The target is [ribosomal protein bS18]-alanine N-acetyltransferase from Piscirickettsiaceae.

Target sequence: MTSSDLSWVLSVEQQAYDYPWSEQGFEKALDDGLAYLLCDVDHRPLGYACFLTVLDEAHLLNFCIASKYVRQGVGFAAMQALIEYFKSADYQIMLLEVRESNSAVHLYKKLGFKENGIRPNYYKAMVYEGGELVQGREDAVLMSLNLADQE

Starting minibinder sequence: QDYSGFELKNPKLPDYYFDFLVKGKSPEEIESKYEVVSSVKFTKDGKNYIAFLVRLSEKTDSYVYLILELN

Predicted starting complex, target first:
């Protein structure tokens, strides 16, 4: 990913999330060299991922597949490529936080991520309370994948 | 799974890949650490790059582009 990709990335982010990242969030990952663009063989963008690294830990902060490519196996293959890359770069663990309601939890479990805990009321969310939709909060599921070689 | 993936019958190269912009590495380091399948130089935003298509794992047939900014 380079700065010329940010217009497309921001457009996809705004369509994908009720609480999208700001441009500054992407700029920081880009400056750190931890913002990655998923492309097809013709170099057309399909999605993106943003990381934070702490020592040998790879923290997945944002992962998105553009809506027209969703449900085509792209998300699974993208995560496999990310896992294999960070493994090859000698990272020991990949970590993420995801909304309890997010269907990506199923994707991460398929990839071998394990649930490590819950961060109560972490995310802003609209929730039903007494039959009314009101602003509330949703739990985050904490997940991790061991990247250490298990040959 | 919820995803409807497309599958190559004989996927020697991926239908898609991540562009991994790698900092603090030289082309020689990439070529010594990874099995490089091909490379291409390109220009983007007035900067010069080299993209290495590398095989990360023979077991999973995993391929990515590792991209270095030149100069």
């Amino acid at each position: 990913m380079t700065s010329s990709d940010l217009s497309w990335v921001l457009s996809v982010e705004q369509q994908a999330y009720d609480y999208p990242w700001s441009e500054q969030g992407f700029e920081k990952a880009l400056d750190d060299g931890l913002a990655y663009l998923l492309c097809d063989v013709d170099h057309r963008p399909l999605g993106y991922a943003c990381f934070l690294t702490v020592l040998d830990e790879a923290h997945l902060l944002n992962f998105c597949i553009a809506s027209k490519y969703v449900r085509q196996g792209v998300g699974f293959a993208a995560m496999q490529a990310l896992i294999e890359y960070f493994k090859s770069a000698d990272y020991q663990i990949m970590l993420l936080e995801v909304r309890e309601s997010n269907s990506a939890v199923h994707l991460y479990k398929k990839l071998g991520f394990k649930e490590n805990g819950i961060r109560p009321n972490y995310y802003k969310a609209m929730v039903y309370e007494g039959g009314e939709l009101v602003q509330g909060r949703e739990d985050a599921v904490l997940m991790s994948l061991n990247l250490a070689d298990q040959e | 799974q919820d995803y409807s993936g497309f599958e190559l019958k004989n996927p020697k190269l991926p239908d898609y890949y991540f562009d991994f912009l790698v900092k603090g590495k030289s082309p020689e380091e990439i070529e010594s650490k990874y099995e490089v399948v091909s490379s291409v130089k390109f220009t983007k935003d007035g900067k010069n790059y080299i993209a290495f298509l590398v095989r990360l794992s023979e077991k999973t047939d995993s391929y990515v582009y590792l991209i270095l900014e030149l100069n």

Every structure and binding outcome described here is predicted by computation rather than measured.

Problem: The binder's Tyr16 rests against target Leu46, Val74 and Ala77. What does tryptophan in place of Tyr16 do?

Solution: Predicted binding is weaker, and the starting design remains the incumbent. The mutant has no reliable pose, so poor fit of the larger ring is only a guess.

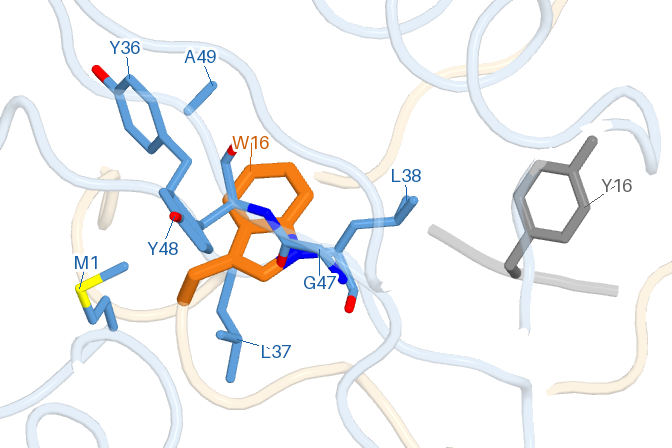
Tryptophan (orange) in place of Tyr16 (gray), overlaid on the incumbent's pose near target Tyr36, Leu37 and Leu38 (blue). Throughout, dashed lines are the polar contacts of just the one model drawn; the text counts only contacts that most of the models share.

Problem: The binder's Phe18 nestles among target Tyr36, Leu37, Leu38, Ala49, Ala78, Ala81 and Leu82. How does isoleucine in place of Phe18 fare?

Solution: The edit is predicted to be tolerated, but the incumbent stays. Isoleucine reaches only target Tyr36, Leu38 and Ala78, and binder Asp45 loses its hydrogen bond to target Thr2. Partly filling this hydrophobic patch may suffice.

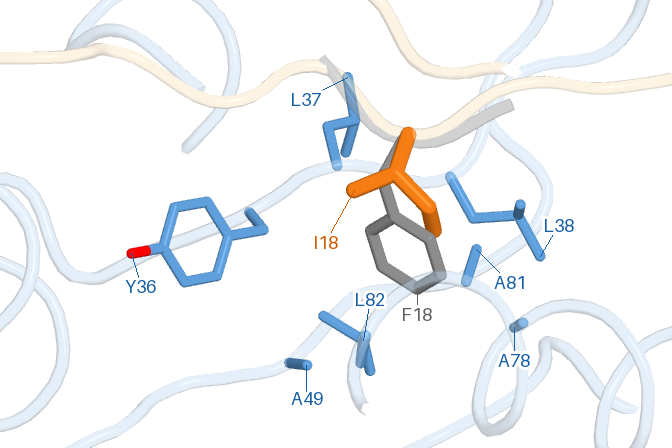
Isoleucine in place of Phe18, with target Tyr36, Leu38 and Ala78.

Problem: Binder Phe20 touches target Tyr36, Leu82 and Tyr85. Binder Lys23 and Lys33 hydrogen-bond to the target backbone at Asp31 and Ser88 respectively, and Lys33 pairs with target Asp90. What follows from tryptophan in place of Phe20, glutamate in place of Lys23 and tyrosine in place of Lys33?

Solution: The predicted effect is negative, and the mutant is dropped. Its placement is uncertain. Removing positive charges near target aspartates could hurt, but no edit is isolated.

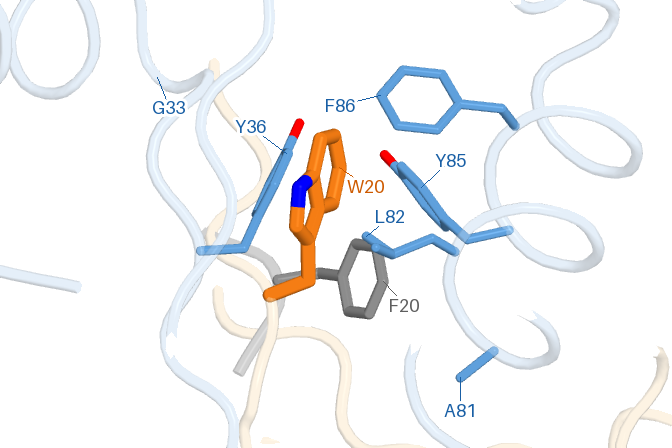
Tryptophan in place of Phe20, overlaid on the incumbent's pose near target Tyr36, Leu82 and Tyr85.

Problem: Binder Asp2 has no steady contact, Asp19 pairs backbones with target Leu37, and binder Tyr34 hydrogen-bonds to target Ser88. What happens with lysine in place of Asp2, glutamate in place of Asp19 and tryptophan in place of Tyr34?

Solution: Predicted affinity increases, and this mutant becomes the incumbent. Both interactions persist, and Lys2 stays free. The longer Glu19 also touches target Cys39 and hydrogen-bonds to target His43, possibly contributing to the gain. Binder Tyr17 loses its side-chain contacts with those two residues, while binder Tyr65 meets His43.

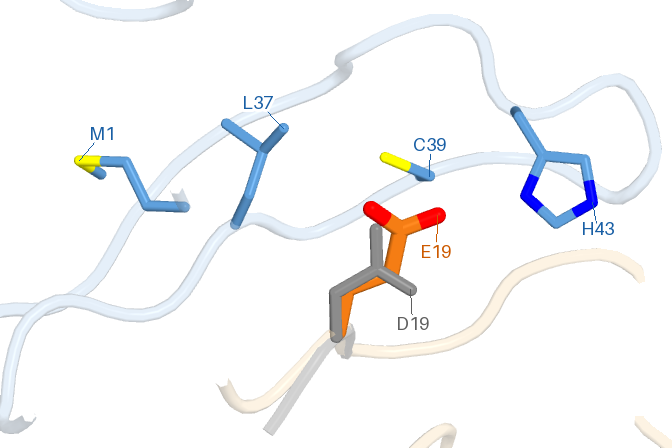
Glutamate in place of Asp19, with target Leu37, Cys39 and His43.

Problem: The binder's Trp34 lies against target Ser88 and hydrogen-bonds to it. What is the effect of phenylalanine in place of Trp34?

Solution: The edit is predicted to be damaging, so Trp34 stays. No dependable pose emerges. Phenylalanine's ring lacks a hydrogen-bond donor, which may matter when a bulky side chain faces this serine.

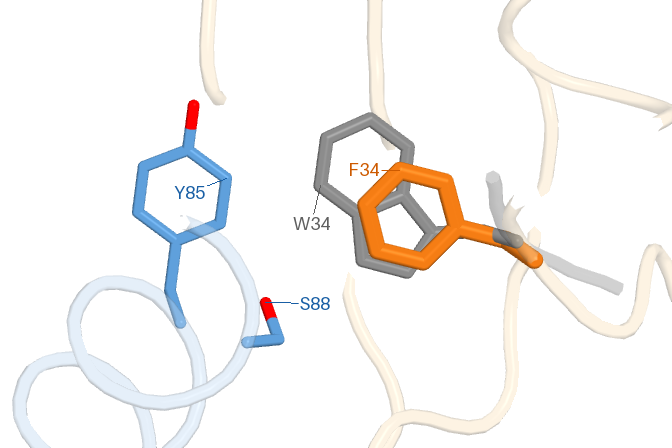
Phenylalanine in place of Trp34, with target Tyr85 and Ser88.

Problem: Binder Leu66 leans on target Tyr85. How does tyrosine in place of Leu66 compare?

Solution: Predicted binding is much weaker, and Leu66 is retained. The mutant cannot be placed with confidence, though a larger, rigid ring might crowd the target helix.

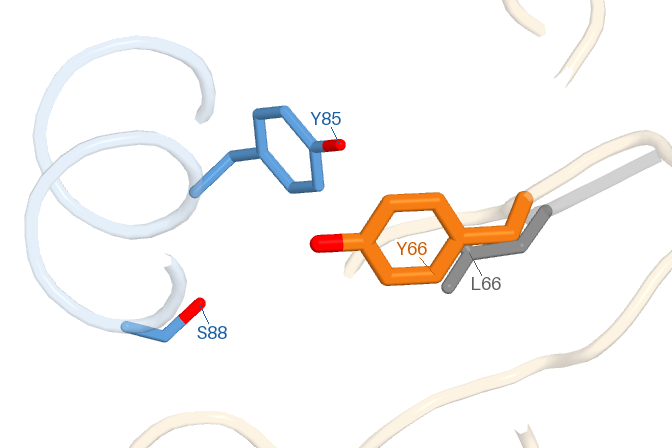
Tyrosine in place of Leu66, overlaid on the incumbent's pose near target Tyr85 and Ser88.

Problem: Leu56, in a binder loop, contacts target Glu84 and Tyr85. What does methionine in place of Leu56 do?

Solution: It is predicted to destabilize the complex and is discarded. Without a trustworthy pose, contacts cannot explain why.

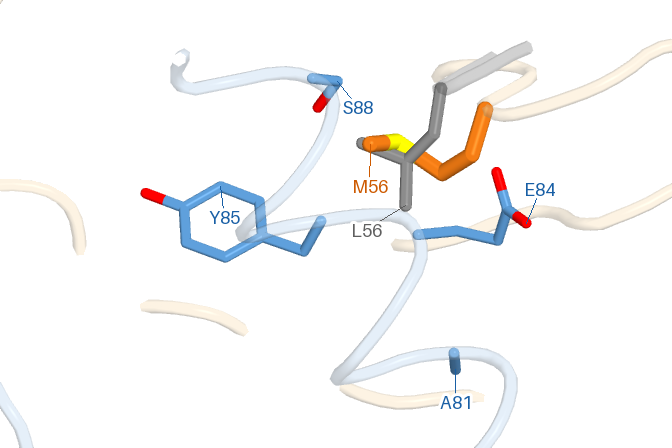
Methionine in place of Leu56, with target Glu84 and Tyr85.

Problem: Binder Tyr3 and Phe6 lack steady contacts, while Tyr16 now touches target Leu38, Leu46, Val74 and Ala77. What comes of leucine in place of Tyr3, asparagine in place of Phe6 and leucine in place of Tyr16?

Solution: Predicted affinity decreases, and the incumbent stands. Leu3 engages target His43 as binder Tyr65 leaves it, and Asn6 stays free. Leu16 keeps only target Val74 and Ala77, suggesting poorer hydrophobic coverage, although the other edits may share responsibility.

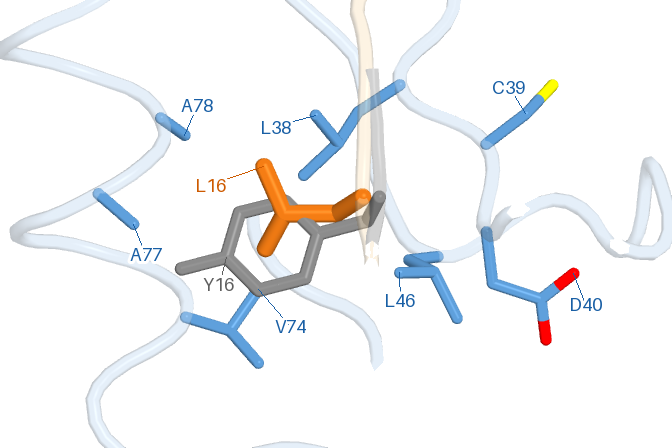
Leucine in place of Tyr16, with target Leu38, Leu46, Val74 and Ala77.

Problem: Binder Asp15 pairs backbones with target Val41, binder Leu21 grazes target Met1 and Gly33, and binder Ser62 touches target Glu84. What happens with glutamate in place of Asp15, threonine in place of Leu21 and isoleucine in place of Ser62?

Solution: Predicted binding is much stronger, and all three edits enter the incumbent. Glu15 keeps the pairing, Thr21 hydrogen-bonds to the target's Met1 backbone, and Ile62 spreads across target Gln80, Ala81 and Glu84. Binder Tyr17 also gains contacts with target Cys39 and Asp40. Threonine's hydroxyl and isoleucine's nonpolar bulk plausibly both help, but their shares are unknown.

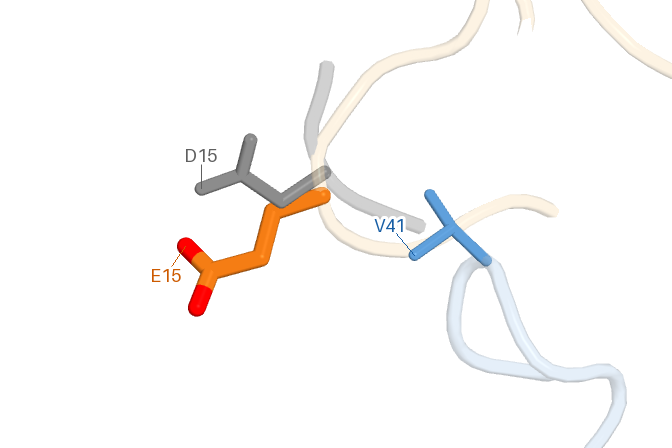
Glutamate in place of Asp15, with target Val41.

Problem: Binder Tyr16 contacts target Leu46 and Val74; binder Glu19 engages target Leu37, Cys39 and His43; binder Lys23 meets target Asp31 and Gly33. How do histidine in place of Tyr16, methionine in place of Glu19 and asparagine in place of Lys23 fare?

Solution: The predicted effect is strongly negative, and none is kept. His16 merely brushes target Val41, Asn23 scarcely reaches target Gly33, and Met19 touches target Cys39 and His43 without hydrogen bonds. Backbone bonds to target Leu37, Cys39 and Val41 vanish, suggesting that the edits together unzip the paired strands.

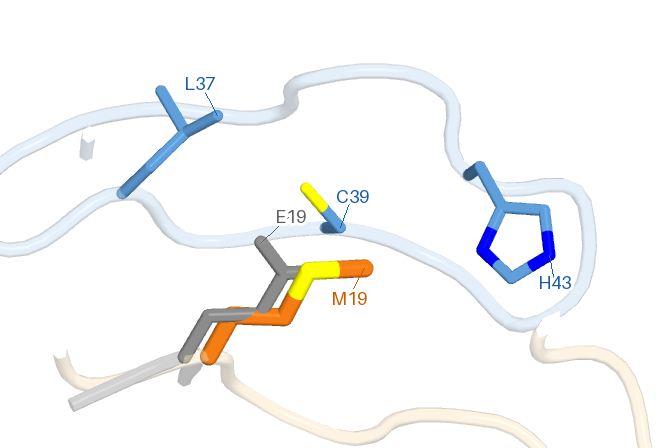
Methionine in place of Glu19, with target Leu37, Cys39 and His43.

Problem: Binder Phe20 touches target Tyr36, Leu82 and Tyr85; binder Trp34 meets target Ser88 and Ala89; binder Lys44 bonds with target Thr2 and Asp5. What results from valine in place of Phe20, serine in place of Trp34 and threonine in place of Lys44?

Solution: Predicted affinity is about unchanged, so the incumbent remains. Val20 keeps only target Tyr36, Ser34 has no steady partner, and Thr44 hydrogen-bonds to target Ser4. A new salt bridge from binder Lys2 to target Asp5 may offset some losses, but the contacts do not fully explain this tolerance.

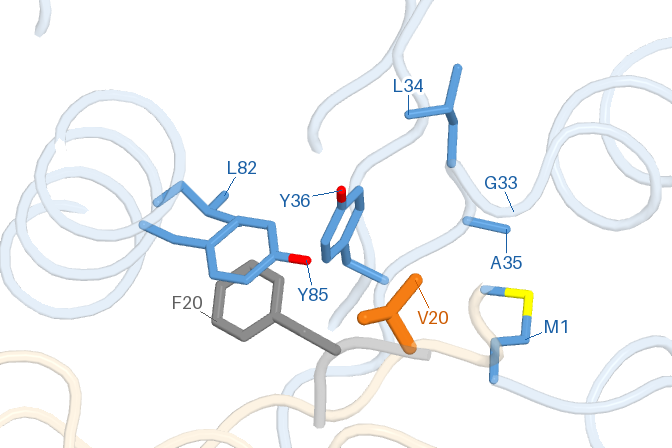
Valine in place of Phe20, with target Tyr36, Leu82 and Tyr85.

Problem: Binder Val22 only just reaches target Tyr85. What does isoleucine in place of Val22 do?

Solution: The edit is predicted to be advantageous and joins the incumbent. Ile22 lightly brushes target Gly33, Tyr36 and Tyr85, and binder Trp34 now rests on Tyr85. The extra carbon may tighten local packing.

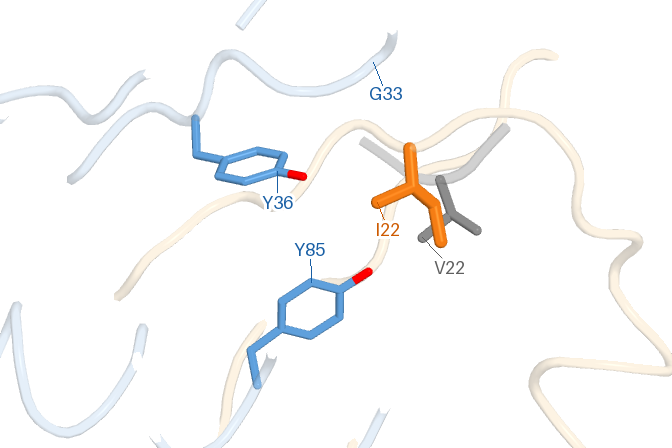
Isoleucine in place of Val22, with target Gly33, Tyr36 and Tyr85.

Problem: Binder Asn10 has no steady partner, Pro14 grazes target Val41, and binder Tyr17 engages target Cys39, Asp40 and His43. What follows from leucine in place of Asn10, valine in place of Pro14 and glycine in place of Tyr17?

Solution: Predicted affinity decreases sharply, and the mutant is set aside. Leu10 contacts target Val41 and Val14 grazes it, but Gly17 keeps only the backbone bond to target Cys39. Glycine removes the ring and may loosen the strand, although it is not tested alone.

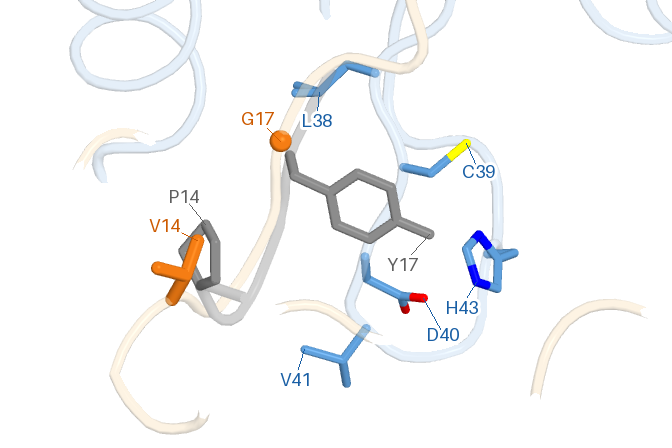
Glycine in place of Tyr17 and valine in place of Pro14, with target Cys39, Asp40, Val41 and His43.

Problem: Binder Tyr17 holds those same contacts, while Ser57 and Thr60 skim target Glu84. What about glycine in place of Tyr17, asparagine in place of Ser57 and lysine in place of Thr60?

Solution: Predicted binding is weaker, leaving the incumbent in place. Target Glu84 gains a hydrogen bond from Asn57 and a salt bridge from Lys60, but Gly17 again offers only backbone, and binder Trp34 leaves target Tyr85. The new polar contacts apparently cannot compensate.

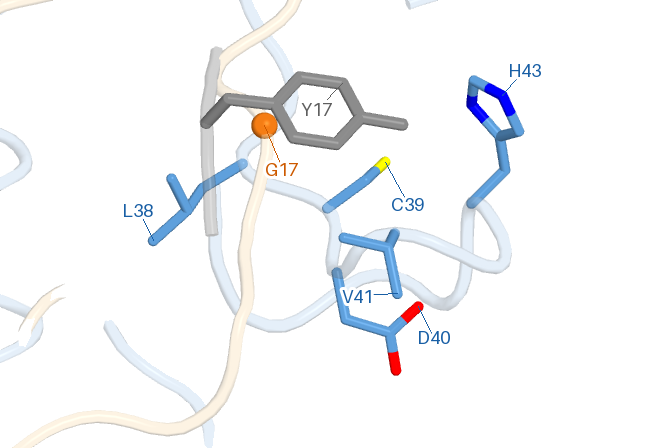
Glycine in place of Tyr17, with target Cys39, Asp40 and His43.

Problem: Binder Lys25 lacks steady contacts, and Tyr17 and Ser57 sit as before. How do glycine in place of Tyr17, tyrosine in place of Lys25 and asparagine in place of Ser57 fare?

Solution: Together they are predicted to be damaging and are not adopted. Tyr25 skims target Tyr85 and Ala89, Asn57 hydrogen-bonds to target Glu84, and binder Phe18 trades target strand contacts for helix contacts. Gly17, again bonded only through its backbone, is the recurring suspect.

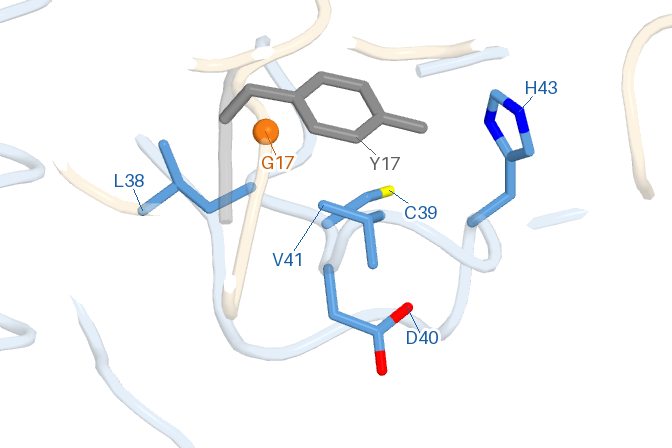
Glycine in place of Tyr17, beside target Leu38, Cys39 and Asp40.

Problem: Binder Pro14 grazes target Val41, binder Leu56 contacts target Glu84 and Tyr85, and binder Ser57 skims Glu84. What happens with phenylalanine in place of Pro14, isoleucine in place of Leu56 and asparagine in place of Ser57?

Solution: The edits are predicted to destabilize the complex greatly and are rejected. Phe14 and Ile56 keep the old contacts, Asn57 hydrogen-bonds to target Glu84, and binder Ile62 loses target Gln80. Such modest changes do not explain so large a drop.

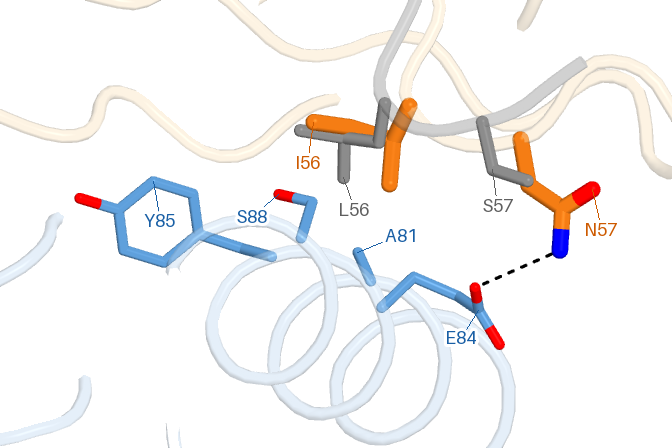
Isoleucine in place of Leu56 and asparagine in place of Ser57, with target Glu84 and Tyr85.

The best design overall carries Lys2, Glu15, Glu19, Thr21, Ile22, Trp34 and Ile62. Its interface is confidently modelled, and its predicted binding is much stronger than the starting design's.

Final sequence: QKYSGFELKNPKLPEYYFEFTIKGKSPEEIESKWEVVSSVKFTKDGKNYIAFLVRLSEKTDIYVYLILELN

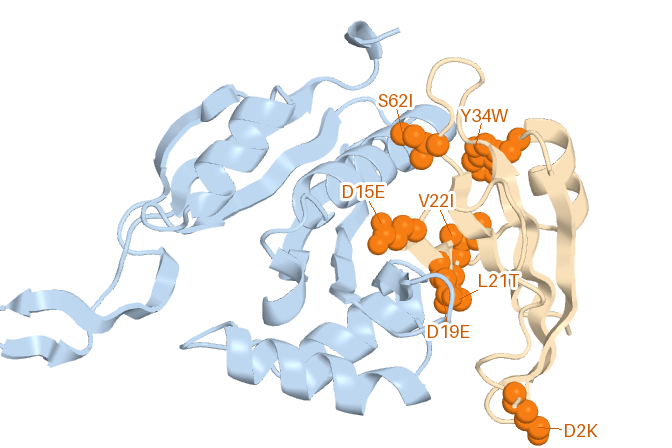
The final complex, with the target pale blue, the binder pale orange and the changed side chains as orange spheres.

The predictions favor a binder whose backbone at positions 15, 17 and 19 pairs with target Val41, Cys39 and Leu37. Along this stretch they favor tyrosine at 16 against target Leu46 and Val74, tyrosine at 17 and glutamate at 19 for hydrogen bonds to target His43, and hydrophobic side chains at 18 and 20, where smaller ones can be tolerated. Toward the target helix bearing Glu84 and Tyr85, they favor binder Ile22, Leu56 and Leu66, with tryptophan over phenylalanine at 34. Like Glu19, a small polar residue at 21 and a branched hydrophobic one at 62 are supported only in combination with other edits.

The predictions argue against tryptophan at binder position 16, methionine at 56 and especially tyrosine at 66. Combined edits also caution against smaller residues at 16, glycine at 17 and replacing Lys23, which reaches the backbone of target Asp31.